Researcher: A surface that mixes acidic side chains, tyrosine rings and exposed hydrophobic atoms poses a chemical problem: a binder must cover the nonpolar parts while compensating any polar groups it takes out of water. Here that surface belongs to a Knr4/Smi1-like domain-containing protein from Bacillales.

The target sequence is: MVEEGSIVKRTLDSLKKRLEENGNIIQIQVEEGYLSRVECTFNPPASDEEIKDFEKKTGLILPNDYKEFLKISNGCRLFDDIESGGEIELYSLEQIIEYNEYNDEFEGCYDIAYIYQDNIVINSKYVIEKKKNYLFWKGHIDQFEEAIPLEMNFELWLDRFIISSGTKFWSWSIYTAENYYELS

The starting minibinder, 69 residues long, is: SEEEMKAIREFKLMVIKARQFTPDSVEQQVEIYANKVRAGDLTTRTIVRLAALRVVRAEKRAARKANGQ

The predicted pose of the binder on its target:
């Protein structure tokens, strides 16, 4: 039986090993097809107390597999181009509080990442209801009720995201369908 | 009023979120929302988002000028 969040550790250990073996700068192929030289920055882990205090203070529910990420890295930046920078940030607990401060309540949704004008969203109601596929995505400035199901949990999302070298695989089908109907 | 306070909260939220965009992304988003308004979308949500984006665009343009870019 695989414990919740065990994929997170394996995914991050593999990425960190690759970074360490290459002087902390690796080459990835971006969606545009060219090679980019990138680095990752991992914050220190969140403590058990910080995690519990966050839930108590905010009333938001942190899924077990997402907690395993926070216990390894309380937020991080991934695949930042060493010359031009990047736009891939998984939020720390402190950033979640700051960036969600003025949000209206909707099913306990909260942004956990900023990726090239998109957010990854956890829906607390789904987590409370024990729905495994609790992640959603939306445009960065869109409202939570506009969010679209990712149909996955955090550990699977993170693994696919890192395996794909930071591509927005979730937007491919939605972008095509939405763009077709809006343009036509 | 409740309506005015809701709009103010939404504006503040949008400013916080728009500051996370790159300067080029803010320029793109201003154009997208300006085009929505030109097409007749005068909903409070669209107007507030456009206003917030313009504030952040001004901030980023000022920062670029101060840095000699």
């Amino acid at each position: 039986m695989v414990e919740e969040g065990s994929i997170v550790k394996r995914t991050l250990d593999s990425l960190k090993k690759r970074l360490e073996e290459n002087g902390n700068i690796i080459q990835i192929q971006v969606e545009e097809g060219y090679l980019s030289r990138v680095e990752c920055t991992f914050n220190p882990p969140a403590s058990d107390e910080e995690i519990k205090d966050f839930e108590k203070k905010t009333g938001l529910i942190l899924p077990n597999d997402y907690k395993e990420f926070l216990k390894i890295s309380n937020g991080c930046r991934l695949f930042d181009d060493i010359e031009s920078g990047g736009e891939i940030e998984l939020y720390s607990l402190e950033q979640i509080i700051e960036y969600n401060e003025y949000n209206d309540e909707f099913e306990g949704c909260y942004d956990i990442a900023y990726i090239y004008q998109d957010n990854i969203v956890i829906n607390s109601k789904y987590v409370i209801e024990k729905k495994k596929n609790y992640l959603f995505w939306k445009g960065h400035i869109d409202q939570f009720e506009e969010a679209i199901p990712l149909e996955m949990n955090f550990e699977l999302w993170l693994d696919r995201f890192i395996i794909s070298s930071g591509t927005k695989f979730w937007s491919w089908s939605i972008y095509t369908a939405e763009n077709y109907y809006e343009l036509s | 009023s409740e309506e005015e306070m809701k709009a103010i909260r939404e504006f503040k939220l949008m400013v916080i979120k728009a500051r996370q965009f790159t300067p080029d992304s803010v320029e793109q988003q201003v154009e997208i929302y300006a085009n929505k308004v030109r097409a007749g979308d005068l909903t409070t949500r669209t107007i507030v988002r456009l206003a917030a984006l313009r504030v952040v665009r001004a901030e980023k343009r000022a920062a670029r000028k101060a840095n000699g870019q």

Modeller: All structures and binding outcomes here are computed, and none has been checked by experiment. Mutations are always in the binder, and each design is built on and compared with the best so far, the working design.

Researcher: What does K12V/Q20V/Q28N/L53K do?

Modeller: Predicted affinity falls steeply. In helix 1 of the starting binder, K12 rests against target Y102, while Q20 hydrogen-bonds to target Y91 and touches Y99 and H140. Q28 in helix 2 hydrogen-bonds to target Q117, and L53 in helix 3 grazes target I141. The mutant cannot be placed reliably, and no single mutation can be blamed.

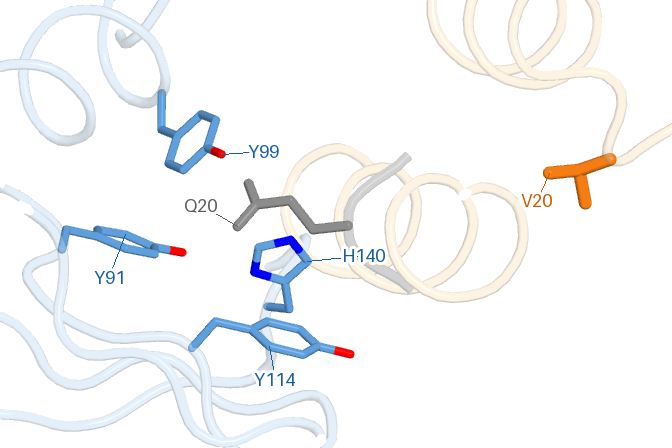
Q20V overlaid on the earlier pose, with the old side chain gray, the new one orange, and target Y91, Y99, Y114 and H140 blue. In every panel, a dashed line is a polar contact in that particular model; the text goes by what most predictions agree on, which may be fewer bonds.

Researcher: What about K17T, in helix 1?

Modeller: Predicted binding is greatly reduced. The lysine forms a salt bridge with target D111 and hydrogen bonds with target N119 and H140, despite the target's positive K138 nearby. Threonine gives no dependable pose, probably because it lacks both the reach and the charge.

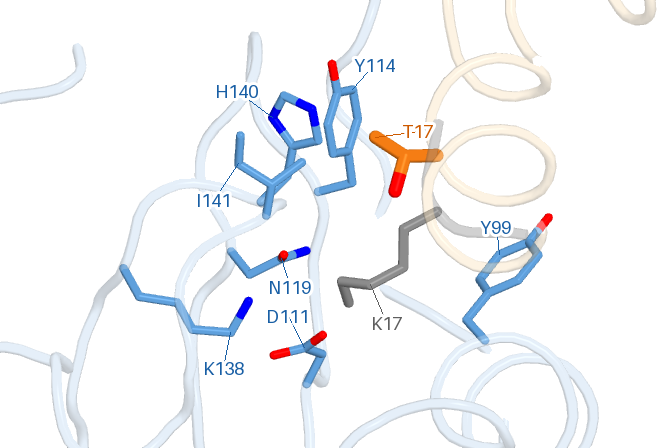
K17T with target D111, N119, K138 and H140.

Researcher: And K17D?

Modeller: Predicted affinity is far lower, and the binding geometry is uncertain. Aspartate would bring a short, negative side chain to where lysine pairs with target D111, plausibly replacing attraction with repulsion.

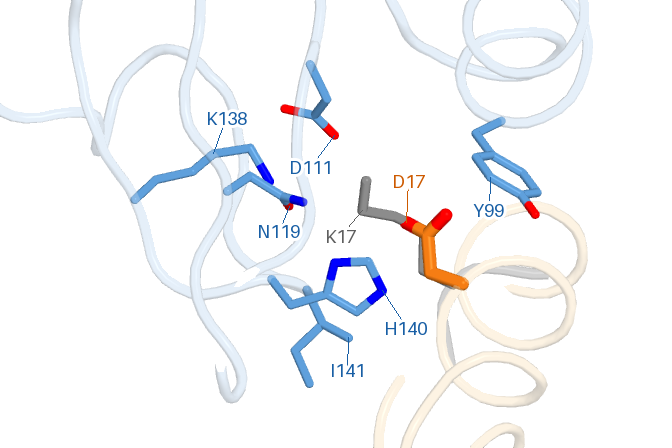
K17D overlaid on the earlier pose, with target D111, K138 and H140.

Researcher: How does L13Q/I16G/K17L/S25D fare?

Modeller: The modelled interface deteriorates severely, leaving no credible pose. Beforehand, binder L13 and I16 in helix 1 cover target Y102, and S25 in helix 2 hydrogen-bonds to target Q117. Leucine cannot make K17's salt bridge, which is a likely cause, although the other mutations may contribute.

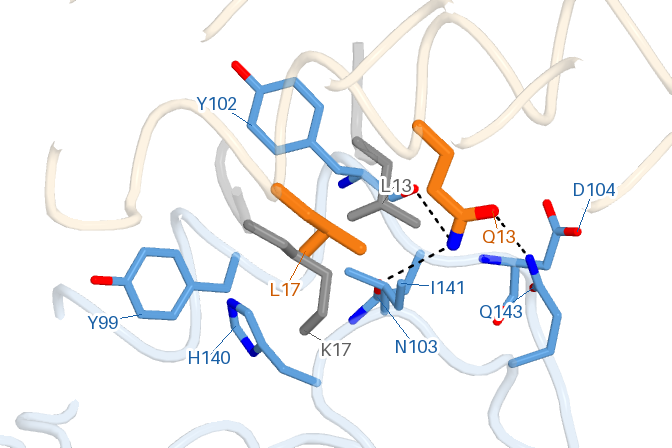
K17L and L13Q with target Y99, Y102, N103 and H140.

Researcher: What happens with M14V, in helix 1?

Modeller: Predicted affinity rises sharply, and this becomes the working design. Both methionine and valine lie against target I141. Compact, branched valine may fit that hydrophobic side chain with less flexibility to lose. The contacts alone don't explain the gain, since some disappear, including binder Q20's hydrogen bond to target Y91.

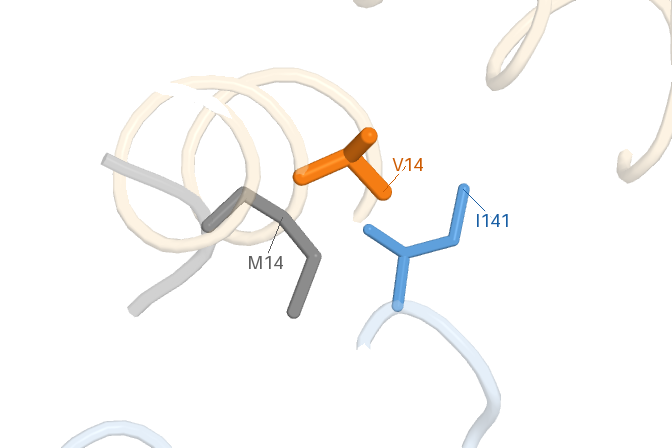
M14V with target I141.

Researcher: What about R9L/K17E, both in helix 1?

Modeller: Predicted binding is strongly reduced. In the working design, R9 pairs with target D104 and K17 with target D111. The mutations remove one positive charge and reverse the other, which probably suits these acidic partners poorly. No reliable pose emerges.

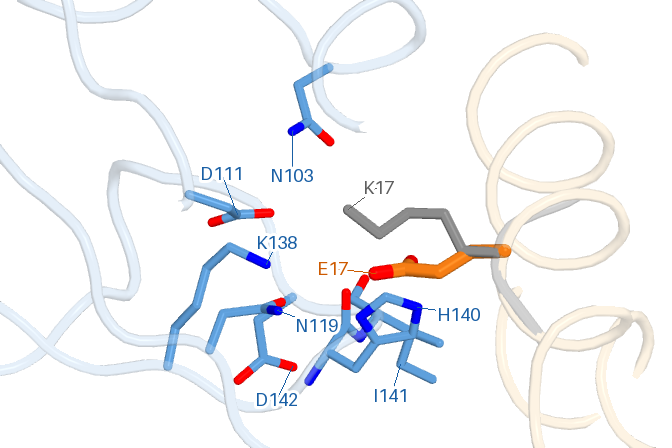
K17E overlaid on the earlier pose, with target N103, D111 and H140.

Researcher: And K17V?

Modeller: Predicted affinity is much lower. Valine keeps the backbone hydrogen bond to target H140 and still touches H140 and I141, but loses the links to target D111 and N103. Binder E10 also loses its hydrogen bond to target Q143. Nonpolar contact apparently cannot replace lysine's charged tip.

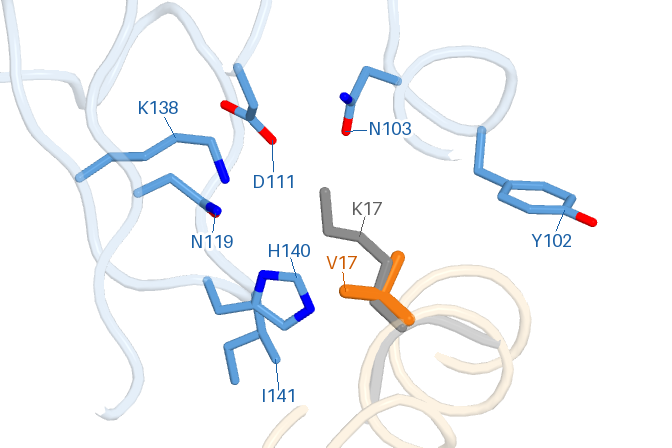
K17V with target N103, D111, H140 and I141.

Researcher: What does K12V/Y33Q do?

Modeller: The modelled interface improves, so both mutations join the working design. Binder position 12 has no lasting target contact before or after. In helix 2, Y33 leans on target I141, whereas glutamine only brushes it. These contacts don't account for the improvement, and neither mutation can be credited alone.

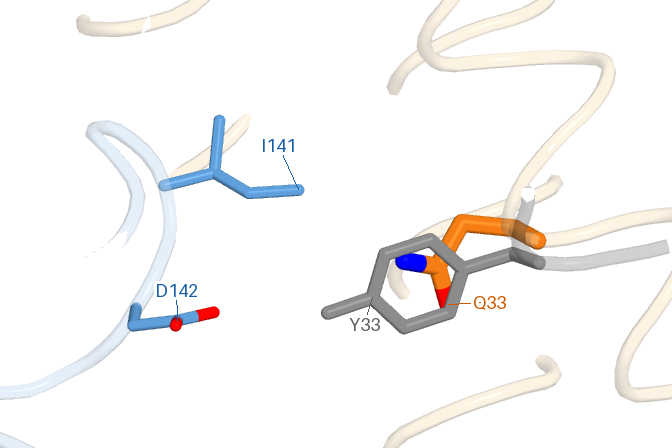
Y33Q with target I141 and D142.

Researcher: How about Q20V/R49D?

Modeller: Predicted affinity falls a long way, with no trustworthy pose. Binder Q20 hydrogen-bonds to target H140, which a valine side chain cannot do. R49 in helix 3 lies against target I141 and forms salt bridges with D142 and E146, acids that would likely repel aspartate. Either mutation could matter.

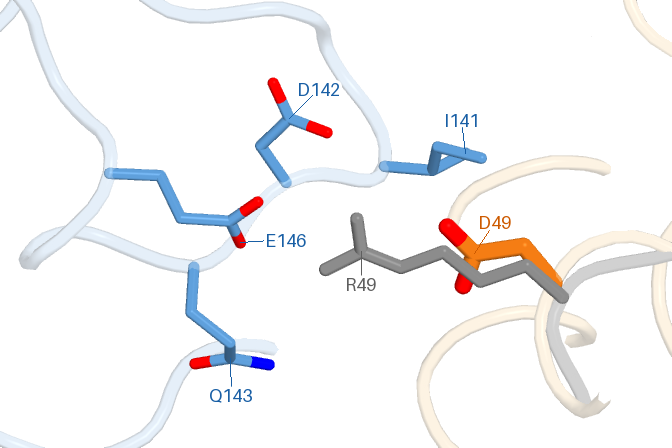
R49D overlaid on the earlier pose, with target I141, D142 and E146.

Researcher: And R9W/R45P/R49N/L53E?

Modeller: Predicted binding is drastically reduced, and the binder's placement is uncertain. The lost arginines pair with target D104, D142, E145 and E146, while binder L53 touches target I141. Losing positive charge, adding an acid and putting proline into helix 3 are all plausible costs.

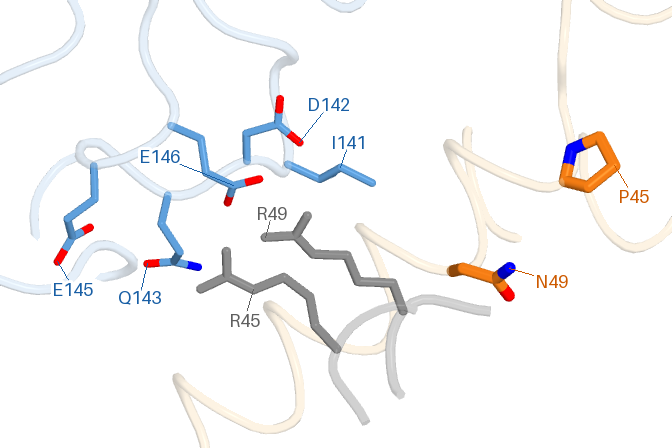
R49N and R45P with target I141, D142, E145 and E146.

Researcher: What comes of L13K/E31Q/L42Y/R49V?

Modeller: Predicted affinity is lower. Lysine at 13 still touches target Y102, and binder positions 31, in helix 2, and 42, in a loop, make no persistent contact either way. Valine at 49 gives up the salt bridges to target D142 and E146 and scarcely reaches I141. That makes R49V a suspect, though binder R9 and R45 also lose salt bridges.

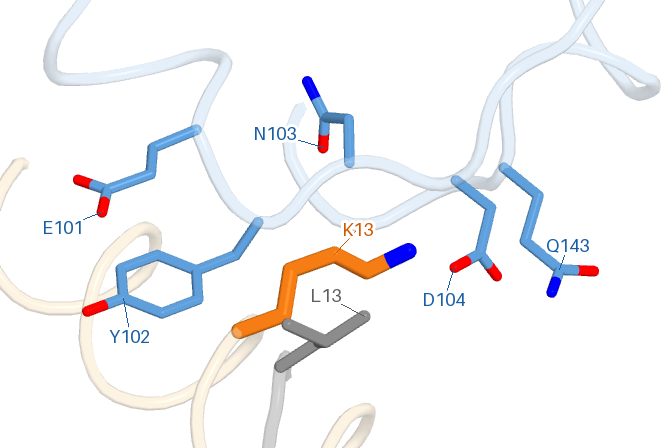
L13K with target Y102, N103 and D104.

Researcher: What about L13R/I16G/V26A/Q33Y?

Modeller: Predicted affinity is higher, making this the working design. Position 13 leaves target Y102, as arginine hydrogen-bonds to the backbone of target I141 and lies against Q143. The restored Y33 covers target I141 again, G16 hardly meets target Y102, and position 26 in helix 2 stays out of steady contact. Binder K17 also regains a salt bridge to target D111 that the previous working design lacks. The benefit may be shared among these changes.

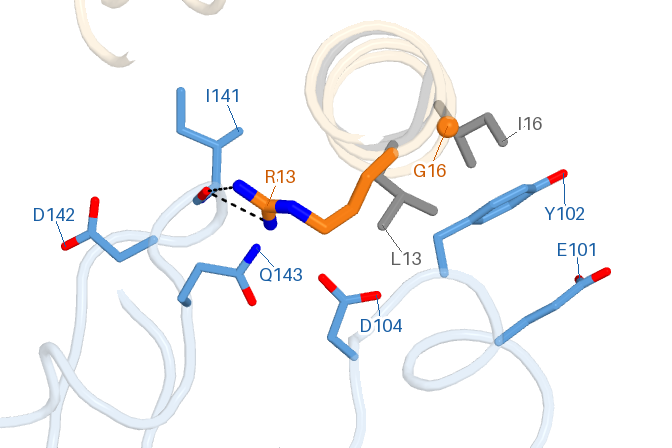
L13R and I16G with target Y102, I141 and Q143.

Researcher: How does K17A/F21R fare?

Modeller: The modelled interface deteriorates badly, and the binder shifts. Alanine keeps none of K17's contacts. F21, in the loop after helix 1, nestles among target Y114, Q117, H140 and I141, whereas arginine retains only Y114. The design probably loses neighbouring polar and aromatic anchors together.

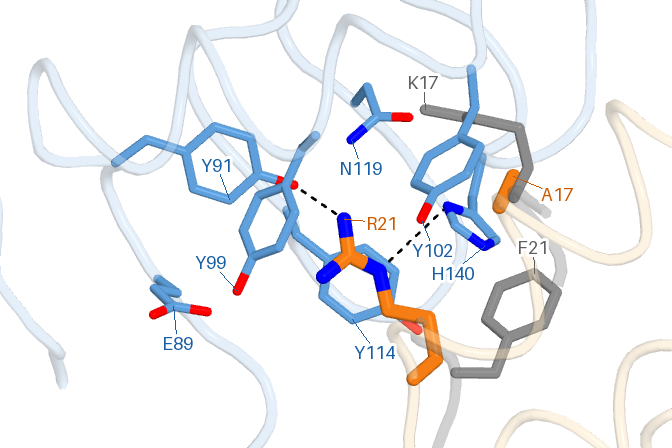
K17A and F21R with target Y99, Y102, Y114 and H140.

Researcher: What does E10R/R13S/Y33T/R45K do?

Modeller: Predicted binding is reduced. R10 preserves the hydrogen bond to target Q143, and K45 the salt bridge to target E146. However, S13 bonds to the backbone of target Y102 instead of I141, and T33 has no stable contact. A weaker hold around target I141 is a reasonable explanation, though no mutation is isolated.

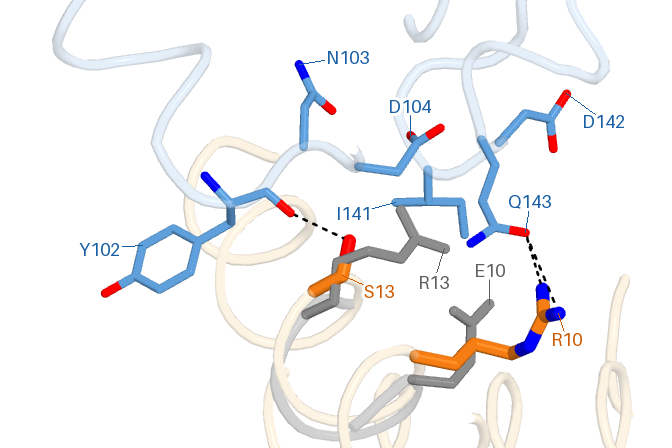
R13S and E10R with target Y102, I141 and Q143.

Researcher: And R49E?

Modeller: Predicted affinity falls. Arginine's contacts with target I141, D142 and E146 vanish, and glutamate finds no lasting partner. As a lone mutation, this supports the inference that a long, positive side chain suits that acidic patch.

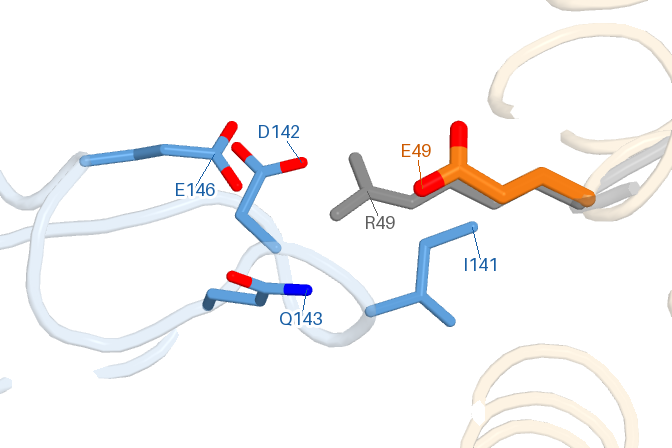
R49E with target I141, D142 and E146.

Researcher: What about S25D, in helix 2?

Modeller: Predicted binding is essentially unchanged, so the working design keeps serine. Serine hydrogen-bonds to target E87. Aspartate puts a like charge beside that acid but gains a hydrogen bond to target Y114, and both touch target Q117. Binder T22 also loses its hold on target E87. The gains and losses may roughly cancel.

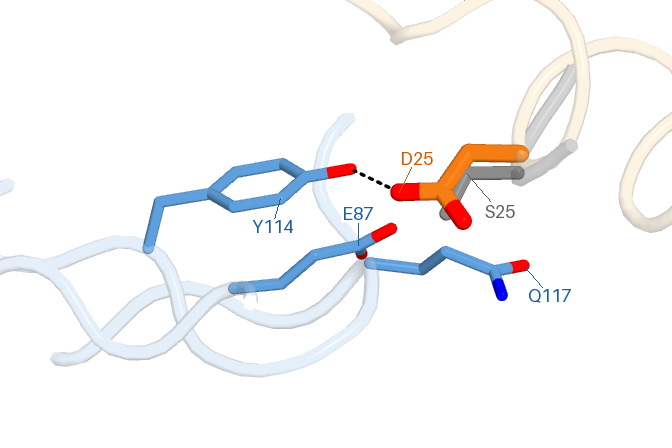
S25D with target E87, Y114 and Q117.

Researcher: Which design is best overall?

Modeller: The one carrying K12V/L13R/M14V/I16G/V26A relative to the start, with tyrosine back at 33. Its predicted affinity is far higher than the starting design's, and its interface is modelled with confidence.

Its sequence is: SEEEMKAIREFVRVVGKARQFTPDSAEQQVEIYANKVRAGDLTTRTIVRLAALRVVRAEKRAARKANGQ

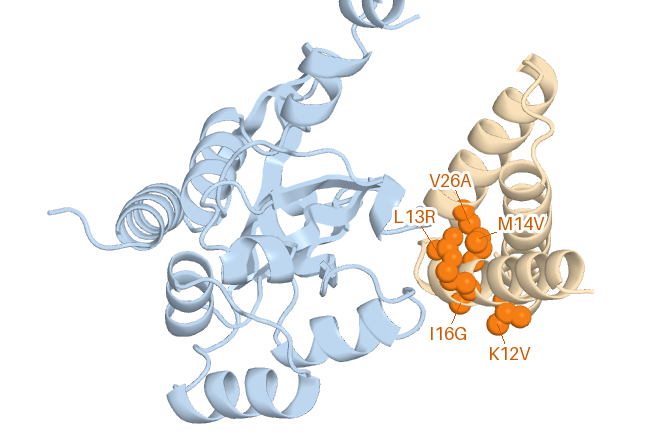
The final complex, with the target pale blue, the binder pale orange, and side chains that differ from the start as orange spheres.

Researcher: So what does this target want from a binder?

Modeller: The predictions most clearly favor lysine at binder position 17, long enough to lie along target H140 and bring a positive tip to D111 and N103. They also favor arginine at 49, facing target D142 and E146, with binder R45 adding charge nearby.

Around target I141, they favor valine over methionine at binder position 14. Binder F21, Y33 and L53 supply further nonpolar contact, and R13 reaches the target backbone there, although their individual contributions are not isolated. On the polar edge, binder E10, Q20, T22, S25, Q28 and Q29 provide hydrogen bonds to target Q143, H140, E87 and Q117, and position 25 tolerates aspartate.

The predictions disfavor short, nonpolar or acidic replacements for binder K17, an acid at 49, and combinations that strip positive charge from helix 3 where it faces the target's carboxylates.